# Reading a Nanobody Interface, One Replacement at a Time

The target is the auto-transporter adhesin head GIN domain-containing protein from Odoribacteraceae, and the binder is a nanobody.

Target sequence, numbered straight along the chain: MKTILIISLLLLLQVDSKDCLKSADKIILKYAGFDLETIIEITPQHFDVAFTDDCYIKIYEDSIYINKILHLLKELKVQDRDSTFGINTRAKIEIYNAGKVCNIYLDQFTVLINGIEYKNTPELCAEFEKLQAKPLDD

Starting nanobody sequence, numbered the same way: QVQLQESGGGLVQAGGSLRLSCAASGYSISTYNVGWYRQAPGKEREFVAAINRRGGTIYADSVKGRFTISRDNAKNTVYLQMNSLKPEDTAVYYCAASRRLAGPSAYWGQGTQVTVSS

Folding the sequences together gives this model.
């Protein structure tokens, strides 16, 4: 009984990876394209260098759009695996709140929030795909 | 189209240093991202380091802390300073220029041989 309670309390003391999703005053989406082929794998740490002049950027400061993005992130389900691996990063979300920033990294299938991997969703992918200029039919 | 020529390769003992140069002609290198790649005989070409148009850099894990990429737009040249060289660094080194740092399209140099003896 006490051992189970201690383990549960220790789990509650772990940093919640989604804690930075509680609120935001600004959200920035950065998108390079989920289908983009690259010569190298682009890790989260390399995303900004790799795509500084080569990504679509959208800034949300309106609460309706901010809350839409936060809702999509809160609905994400953890990937059920215990391995750490780099994603081949194609998108980034910067969440600003009270002078602090939370960086979230994505490929088409995976969302990385504070070291925890979540399954991406079609709905969240669509928010990024809207940022591309729609091509005329070829 | 930009043309690239590598130089500075050679034979060096393990623990030694070399500085490779990637000299561009035809176009200003300032409008390109530049990467260094290497290929040992019988192996696939592998990424070494890259520098974007603003001077931001990426390194492969195998060379991080030992190699430094830099650019000198006034000399139309990109450099790879290679320190603490190991026999595993033996390869032909290529520079490549592209409009997108991570894109599949690039203009490639002819390569320069680096040989690290034990």
């Amino acid at each position: 009984m006490k051992t189970i309670l201690i383990i549960s309390l220790l789990l509650l003391l772990q940093v919640d990876s989604k804690d930075c999703l509680k609120s935001a005053d600004k959200i920035i989406l950065k998108y390079a394209g989920f289908d983009l082929e690259t010569i190298i794998e682009i890790t989260p740490q390399h995303f900004d260098v790799a795509f500084t002049d080569d990504c679509y950027i959208k800034i949300y400061e309106d609460s309706i759009y901010i809350n839409k993005i936060l809702h999509l992130l809160k609905e994400l389900k953890v990937q059920d695996r215990d391995s750490t691996f780099g994603i081949n990063t194609r998108a980034k979300i910067e969440i600003y709140n009270a002078g602090k920033v939370c960086n979230i990294y994505l490929d088409q299938f995976t969302v990385l929030i504070n070291g925890i991997e979540y399954k991406n969703t079609p709905e969240l992918c669509a928010e990024f795909e809207k940022l591309q200029a729609k091509p005329l039919d070829d | 189209q930009v043309q690239l020529q590598e130089s500075g390769g050679g034979l060096v003992q393990a623990g030694g240093s070399l500085r490779l140069s990637c000299a561009a002609s035809g176009y200003s290198i300032s409008t390109y991202n530049v990467g260094w790649y290497r290929q040992a005989p019988g192996k696939e070409r592998e990424f070494v380091a890259a520098i974007n148009r603003r001077g931001g850099t990426i390194y492969a894990d195998s060379v991080k802390g030992r190699f430094t990429i830099s650019r000198d737009n006034a000399k139309n040249t990109v450099y790879l300073q290679m320190n603490s060289l190991k026999p595993e660094d033996t390869a032909v080194y290529y520079c490549a220029a592209s409009r997108r740092l991570a894109g599949p399209s690039a203009y490639w140099g002819q390569g320069t041989q680096v040989t690290v003896s034990s």

The structures and the binding outcomes below are all computed with a structure prediction model; none is measured in the lab.

## Round 1: T57L and A102Y

Are T57L and A102Y, made together, predicted to cost us anything in binding to the target?

Yes, some predicted binding is lost, and the starting design stays the incumbent. In it, the binder's Thr57, in CDR2, only grazes the target's Val49. Ala102, in CDR3, does more: it rests against Thr38 and Phe51 and pairs backbone to backbone with Ile39. With both replacements in, the model settles on no placement it trusts. Tyr is far bulkier than Ala, so crowding at 102 is a possible reason, but the pair can't be separated.

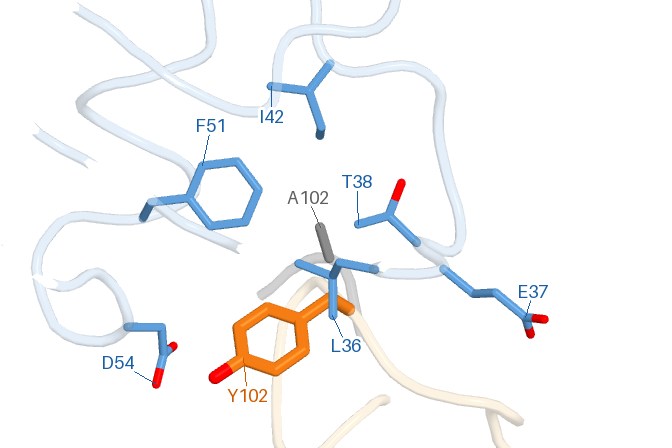
Close-up of A102Y, with the old side chain in gray, the new one in orange and the target's residues, including Leu36, Thr38 and Phe51, in blue. Throughout, dashed lines are the polar contacts of just the one model drawn; the text counts only contacts that most of the models share.

## Round 2: I58Y and A102S

Is the predicted effect of I58Y with A102S on affinity positive, negative, or null?

Negative; the incumbent is unchanged. The binder's Ile58, in CDR2, lies against His46, Val49 and Ala50 of the target, while Ala102 keeps the CDR3 contacts described above. Neither new residue gets a reliable position. Both replacements add a hydroxyl group where the old side chain is purely hydrophobic, which may suit this greasy surface less well. Which of the two matters more is left open.

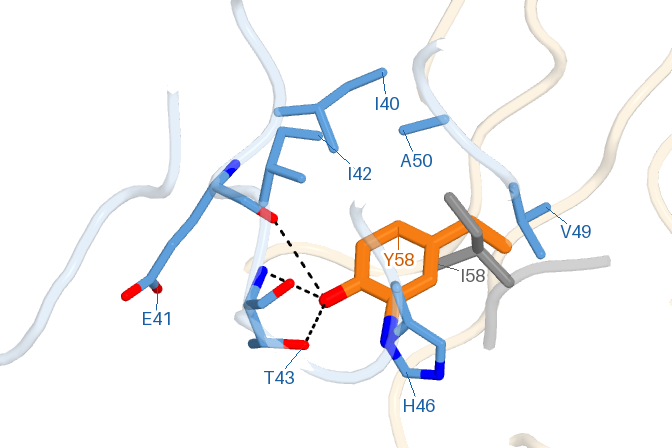
Close-up of I58Y, with the target's Ile40, His46, Val49 and Ala50 among the residues drawn.

## Round 3: Y59R and P104S

Characterise the predicted effect of Y59R with P104S on binding to the target.

Unfavourable: predicted binding suffers, and the incumbent stands. Both old residues sit at the margin. Tyr59, at the end of CDR2, lightly touches the target's His46, and Pro104, in CDR3, lightly touches Glu37 and Ile39. The model can't place the replacements with confidence. Such thin contacts don't really explain the loss; one guess is that flexible Ser holds the CDR3 loop less firmly than rigid Pro.

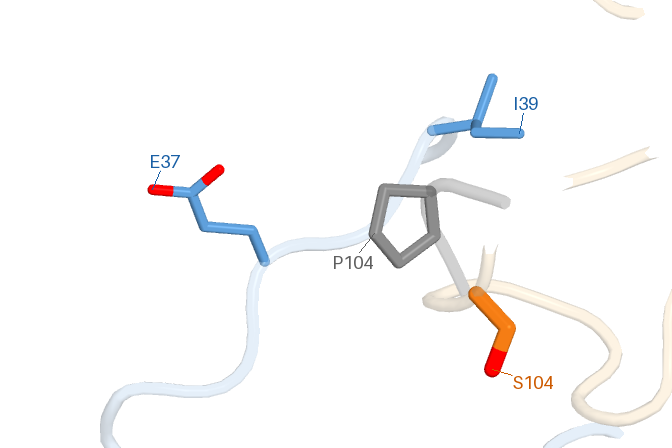
Close-up of P104S, laid onto the earlier design's pose, with the target's Glu37 and Ile39.

## Round 4: V34M and R100Y

Are V34M and R100Y together predicted to cost us anything in binding to the target?

No, the pair is predicted to gain binding, and both replacements carry forward in a new incumbent. Position 34, in CDR1, has no steady contact with the target before or after. At 100, in CDR3, Arg rests against Leu36 and Asp54 and hydrogen-bonds to the backbone of Asp54; Tyr keeps only the contact with Asp54. Meanwhile the binder's Arg53 forms a salt bridge with Asp54. Perhaps that charge pairing makes up for the Arg lost at 100, though the contacts explain the gain only in part.

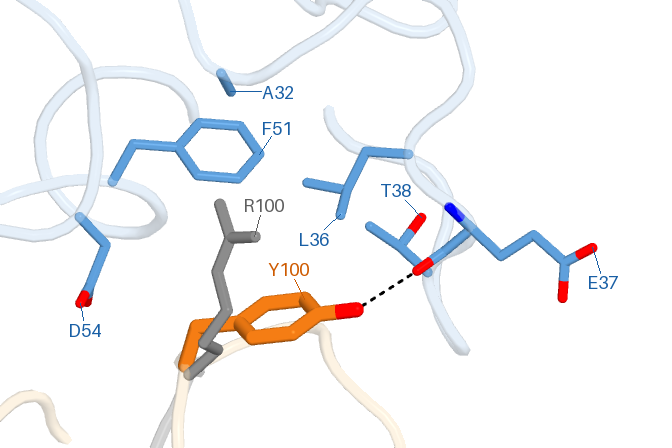
Close-up of R100Y, with the target's Leu36, Glu37, Thr38 and Asp54 among the residues drawn.

## Round 5: L101Y and G103I

Is the predicted effect of L101Y with G103I on affinity positive, negative, or null?

Negative, so the incumbent keeps its place. The binder's Leu101, near the middle of CDR3, nestles against the target's Val49 and Ala50. Gly103, two residues on, merely brushes Ile39. Once both are replaced, neither has a dependable pose. Each new side chain is larger than the one it replaces, so a shortage of room is a fair inference, but the round can't say at which position.

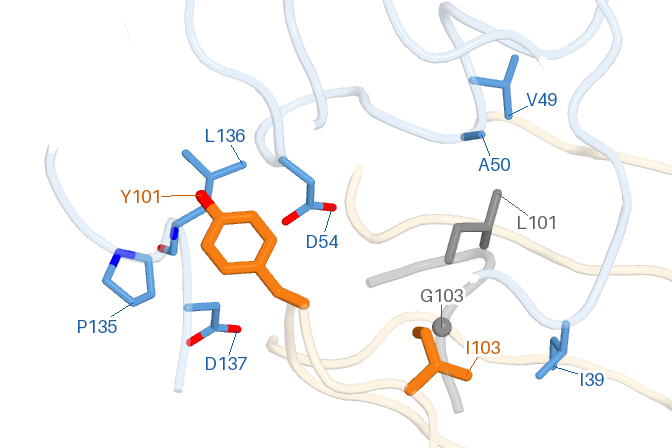
Close-up of L101Y and G103I, laid onto the earlier design's pose, with the target's Ile39, Val49 and Ala50 among the residues drawn.

## Round 6: R53H and G56I

Characterise the predicted effect of R53H with G56I on binding to the target.

Unfavourable, and by a wide margin: predicted binding drops sharply and the incumbent remains. The binder's Arg53, in CDR2, holds a salt bridge with the target's Asp54, and Gly56, further along the same loop, just touches Val49. Neither His53 nor Ile56 is placed reliably. His is mostly uncharged at neutral pH, so a weakened charge pairing with Asp54 probably contributes, though G56I may share the blame.

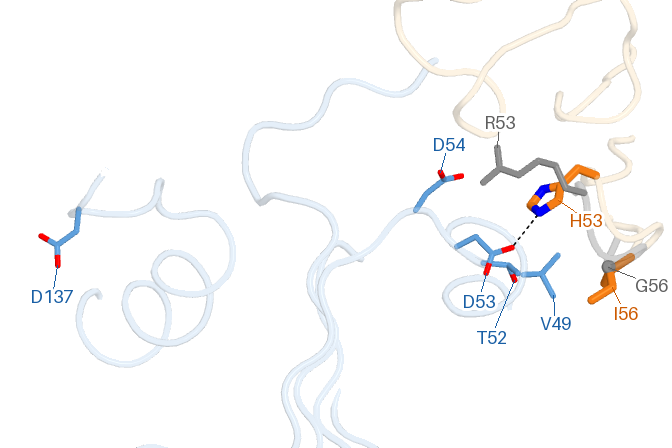
Close-up of R53H and G56I, with the target's Val49, Asp53 and Asp54 among the residues drawn.

## Round 7: G56M and G103M

Are G56M and G103M together predicted to cost us anything in binding to the target?

Yes, a great deal of predicted binding is lost, and the incumbent holds. Both positions start as Gly, with no side chain at all: the binder's Gly56 skims Val49, and Gly103 skims Ile39. With Met at both, the model offers no pose worth reading. Long side chains at places where the loops run close to the target may simply not fit, an inference that covers the pair and not either one alone.

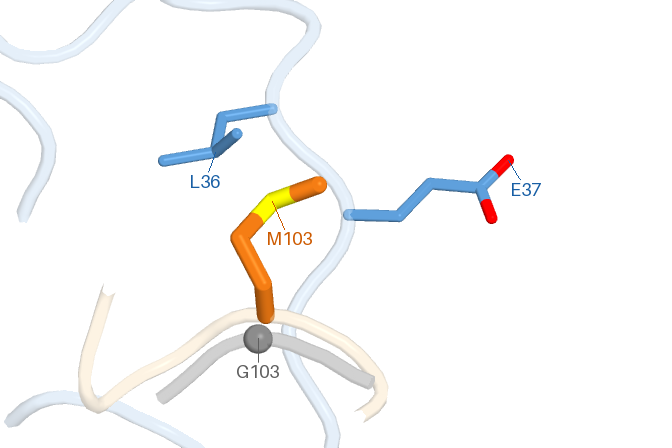
Close-up of G103M, with the target's Leu36 and Glu37.

## Round 8: A102L

Is the predicted effect of A102L on affinity positive, negative, or null?

Positive, and A102L joins the incumbent. In this background the binder's Ala102 touches Thr38, Ile40 and Ile42 of the target and pairs through its backbone with Ile39. Leu102 keeps that backbone pairing and both outer Ile contacts, and adds side-chain contact with Ile39 while letting go of Thr38. The likely reason is that a larger hydrophobic side chain covers more of this Ile-rich strip. As the only change made, it earns the credit.

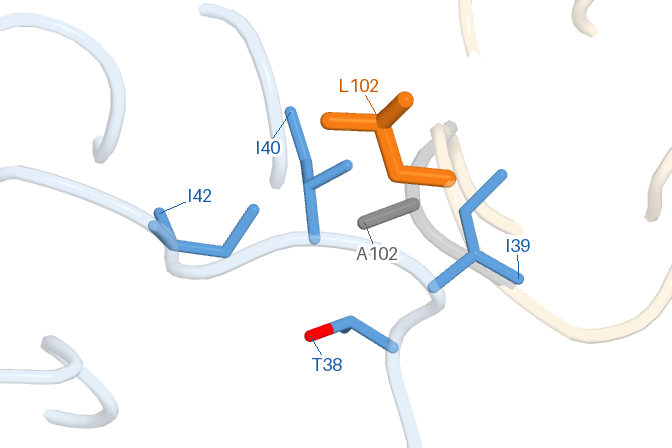
Close-up of A102L, with the target's Thr38, Ile39, Ile40 and Ile42.

## Round 9: R54Y and L102I

Characterise the predicted effect of R54Y with L102I on binding to the target.

Unfavourable: predicted binding falls heavily, and the incumbent stays. The binder's Arg54, in CDR2, lies along Thr52 and makes a salt bridge with Asp53; Leu102 has the Ile contacts just described. Neither replacement is modelled with confidence. Tyr carries no positive charge to answer Asp53, a plausible source of the loss. Ile is as hydrophobic as Leu but differently shaped, and its share of the damage is unknown.

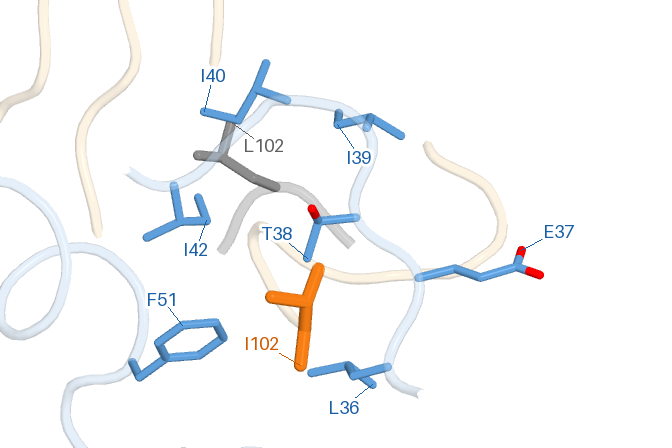
Close-up of L102I, with the target's Thr38, Ile39, Ile40 and Ile42 among the residues drawn.

## Round 10: I58T and R99N

Are I58T and R99N together predicted to cost us anything in binding to the target?

Yes, the predicted loss is large, and nothing carries forward. The binder's Ile58 still covers His46, Val49 and Ala50, whereas Arg99, at the start of CDR3, only glances off Asp54. The model gives no trustworthy position for Thr58 or Asn99. Thr is smaller and more polar than Ile, so weaker hydrophobic contact at 58 is a reasonable suspicion, with the lost charge at 99 a possible second factor.

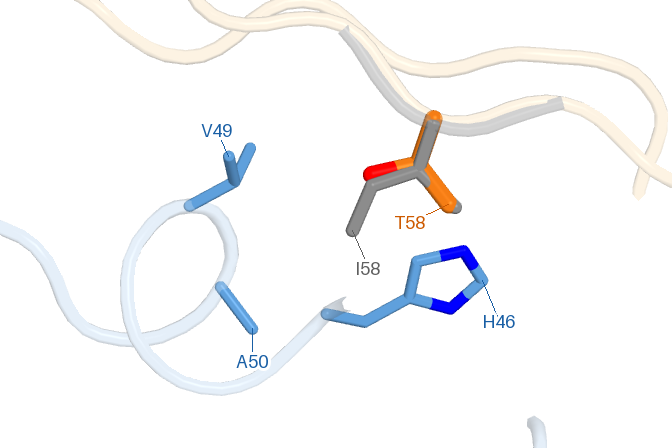
Close-up of I58T, laid onto the earlier design's pose, with the target's His46, Val49 and Ala50.

## Round 11: I58Y

Is the predicted effect of I58Y, now made alone, on affinity positive, negative, or null?

Strongly negative; the incumbent is untouched. Here there is no partner to share the blame. Ile58 has the same three neighbours as before, His46, Val49 and Ala50, and Tyr58 finds no settled place among them. Tyr is both larger and more polar than Ile, so it probably suits this hydrophobic spot poorly. In this background, at least, the replacement is harmful by itself.

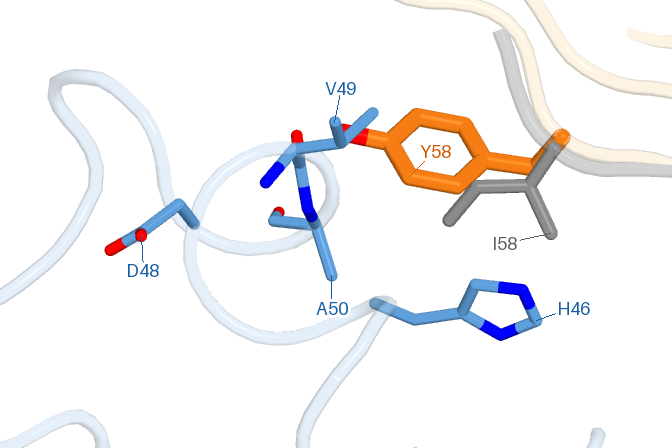
Close-up of I58Y, laid onto the earlier design's pose, with the target's His46, Asp48, Val49 and Ala50.

## Round 12: G103S and A106G

Characterise the predicted effect of G103S with A106G on binding to the target.

Favourable: predicted binding improves, and both replacements enter the incumbent. Their own contacts hardly change. Ser103 touches Glu37 and Ile39 as lightly as Gly103 does, and position 106, late in CDR3, has no steady contact either way. The differences lie elsewhere in the binder: Asn33 gains a hydrogen bond to Asp54, Arg53 gains one to the backbone of Asp53, and Trp108 comes to rest on Ile39. In exchange, Arg54 leaves Thr52, and Leu102 leaves Ile39 and Ile42. A small shift in the loop may be behind this, but credit can't be divided between the two.

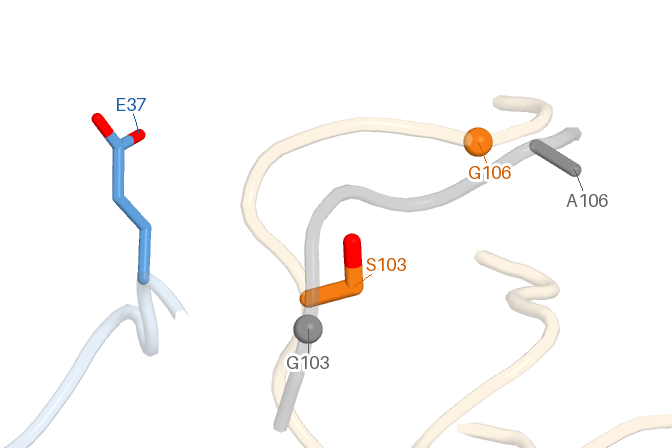
Close-up of G103S and A106G, with the target's Glu37.

## Round 13: I58Q and Y100F

Are I58Q and Y100F together predicted to cost us anything in binding to the target?

Yes, predicted binding drops steeply and the incumbent stays. Ile58 now rests on His46 and Val49. Tyr100 has settled in well, lying against Leu36, Glu37 and Asp54 and hydrogen-bonding to the backbone of Glu37. Neither Gln58 nor Phe100 gets a firm pose. Phe lacks the hydroxyl that Tyr needs for that hydrogen bond, and Gln puts a polar group in a hydrophobic spot; either could weigh on the result.

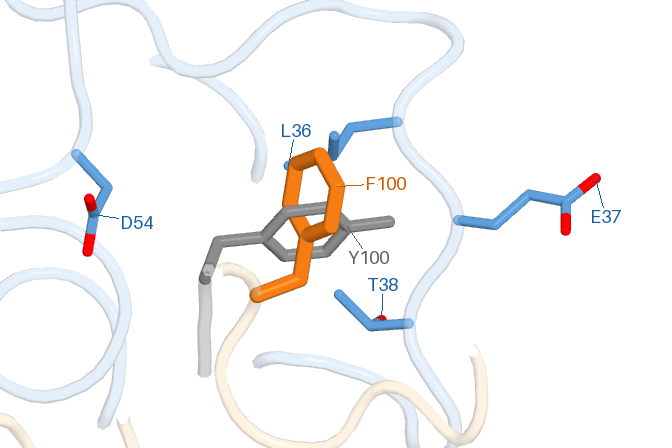
Close-up of Y100F, laid onto the earlier design's pose, with the target's Leu36, Glu37, Thr38 and Asp54.

## Round 14: R53Y

Is the predicted effect of R53Y on affinity positive, negative, or null?

Negative, and severely so; the incumbent remains. This time the new side chain can be followed. Arg53 hydrogen-bonds to the backbone of Asp53 and forms a salt bridge with Asp54. Tyr53 hydrogen-bonds to Asp53 and lies against it, but Asp54 loses both its salt bridge and its hydrogen bond from the binder's Asn33. New contacts from Arg54 to Thr52 and from Ile58 to Ala50 don't compensate. The missing positive charge is the likeliest reason.

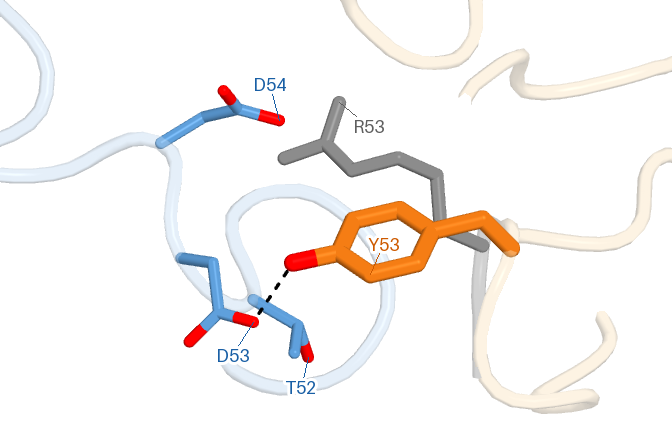
Close-up of R53Y, with the target's Thr52, Asp53 and Asp54.

## Round 15: N33Y and R53Y

Characterise the predicted effect of N33Y with R53Y on binding to the target.

Unfavourable, again by a large margin, and the incumbent is kept. Asn33, in CDR1, and Arg53 both serve the target's Asp54, one through a hydrogen bond and the other through a salt bridge. With Tyr at both, the model commits to no arrangement. Losing the charge at 53 is already costly by itself in the prediction, so this round shows little about what N33Y adds.

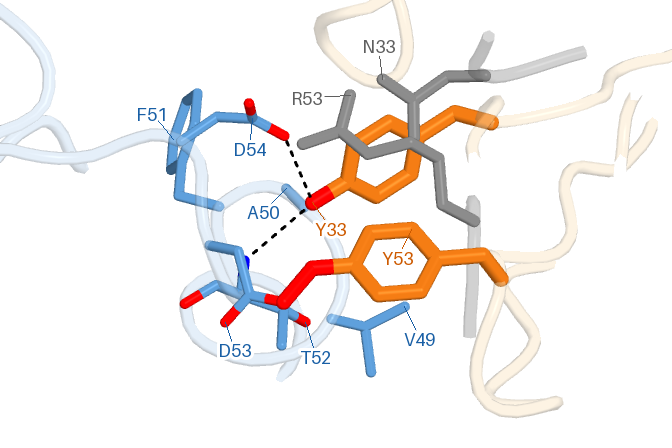
Close-up of N33Y and R53Y, with the target's Thr52, Asp53 and Asp54 among the residues drawn.

## Round 16: G56V and L101M

Are G56V and L101M together predicted to cost us anything in binding to the target?

Yes, heavily, and the incumbent is unchanged. Gly56 makes its faint contact with Val49, and Leu101 sits against Val49 and Ala50, so both replacements fall around the same patch of target. Neither has a credible pose afterwards. Met is hydrophobic like Leu, so lost greasiness is a poor explanation; added bulk at 56 is a more natural guess, though an unproven one.

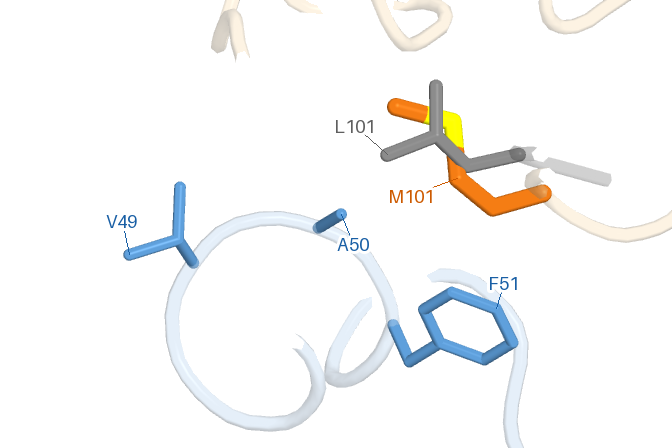
Close-up of L101M, with the target's Val49, Ala50 and Phe51.

## Round 17: N33S and Y100G

Is the predicted effect of N33S with Y100G on affinity positive, negative, or null?

Negative, by a wide margin, so the incumbent stands. Ser33 loses the hydrogen bond to Asp54 and has no steady contact in its place. Gly100 keeps just a trace of contact with Asp54, giving up Leu36, Glu37 and the hydrogen bond to Glu37's backbone. Trp108 also leaves Ile39, while Arg53 picks up a salt bridge with Asp53. Gly has no side chain to replace the Tyr ring, which probably accounts for much of the loss, but N33S is not cleared.

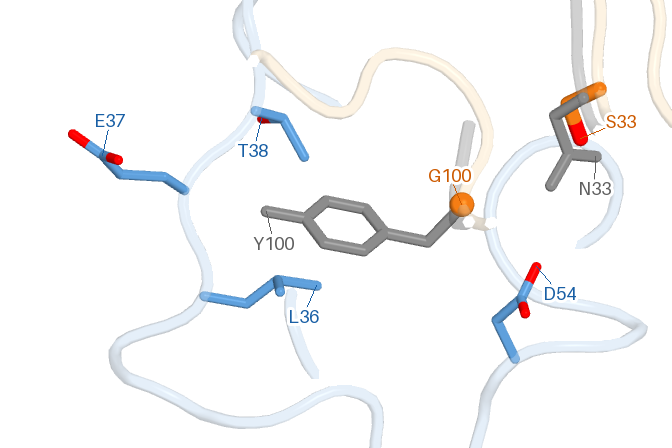
Close-up of Y100G and N33S, with the target's Leu36, Glu37, Thr38 and Asp54.

## Round 18: R53H and S103W

Characterise the predicted effect of R53H with S103W on binding to the target.

Unfavourable: predicted binding falls a long way, and the incumbent is retained. Arg53 is again the residue tied to Asp53 and Asp54, and Ser103 is the light contact beside Glu37 and Ile39. The model trusts no position for His53 or Trp103. A weaker positive charge at 53 and a very large side chain at 103 are both plausible causes, and the round can't rank them.

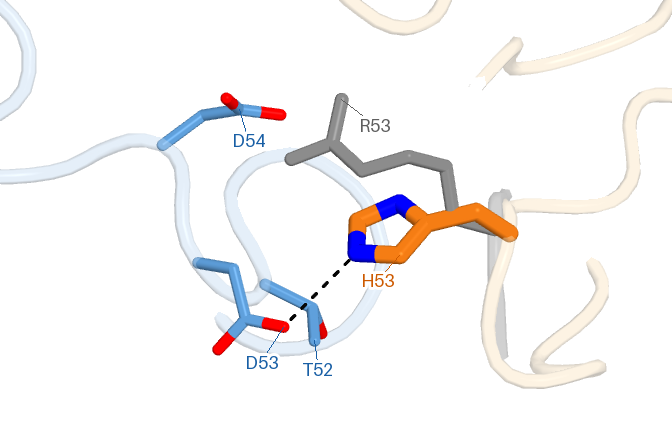
Close-up of R53H, with the target's Thr52, Asp53 and Asp54.

## The design that comes out ahead

The best design is the incumbent from Round 12, carrying V34M, R100Y, A102L, G103S and A106G. It is predicted to bind far better than the start, although its modelled interface earns only moderate confidence.

Final nanobody sequence: QVQLQESGGGLVQAGGSLRLSCAASGYSISTYNMGWYRQAPGKEREFVAAINRRGGTIYADSVKGRFTISRDNAKNTVYLQMNSLKPEDTAVYYCAASRYLLSPSGYWGQGTQVTVSS

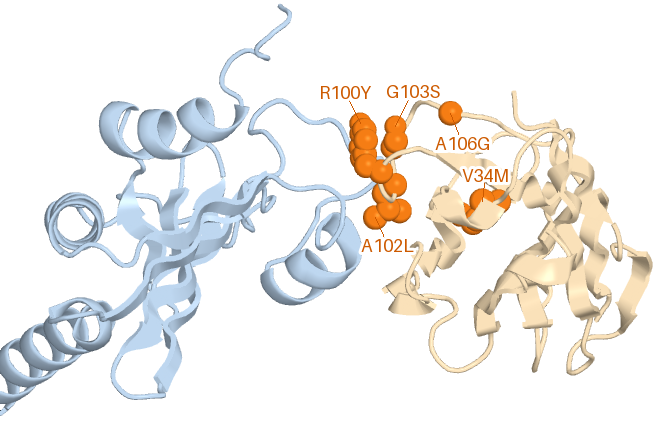
The whole final complex, with the target in pale blue, the binder in pale orange and the side chains that differ from the start as orange spheres.

## What this target wants from a binder

The predictions favor a binder that meets two features of the target: an acidic pair, Asp53 and Asp54, and a hydrophobic surface running through Ile39, Ile40, Val49 and Ala50.

For the acidic pair, position 53 wants Arg. Tyr alone is predicted to be far worse, and His fares badly in both of its pairings. Arg54 and Asn33 also serve this pair, but they are replaced only alongside other residues, so keeping them is the cautious choice.

For the hydrophobic surface, position 58 wants Ile: Tyr fails alone, and Thr and Gln fail in company. Position 102 favors Leu, the one gain here that belongs to a single replacement. Leu101 looks worth keeping, on paired evidence only. At 100, Tyr does well, with both its ring and its hydroxyl apparently in use, yet every test there is paired too.

What to avoid is bulk where the loops pass close by. Ile, Met and Val at 56 all appear in poor designs, as do Ile, Met and Trp at 103, where small Ser is tolerated. Each of those came with a partner, so treat this as a strong hint and not a rule. Tyr37, Phe47 and Asn52 also touch the target but are never varied, so their importance remains untested.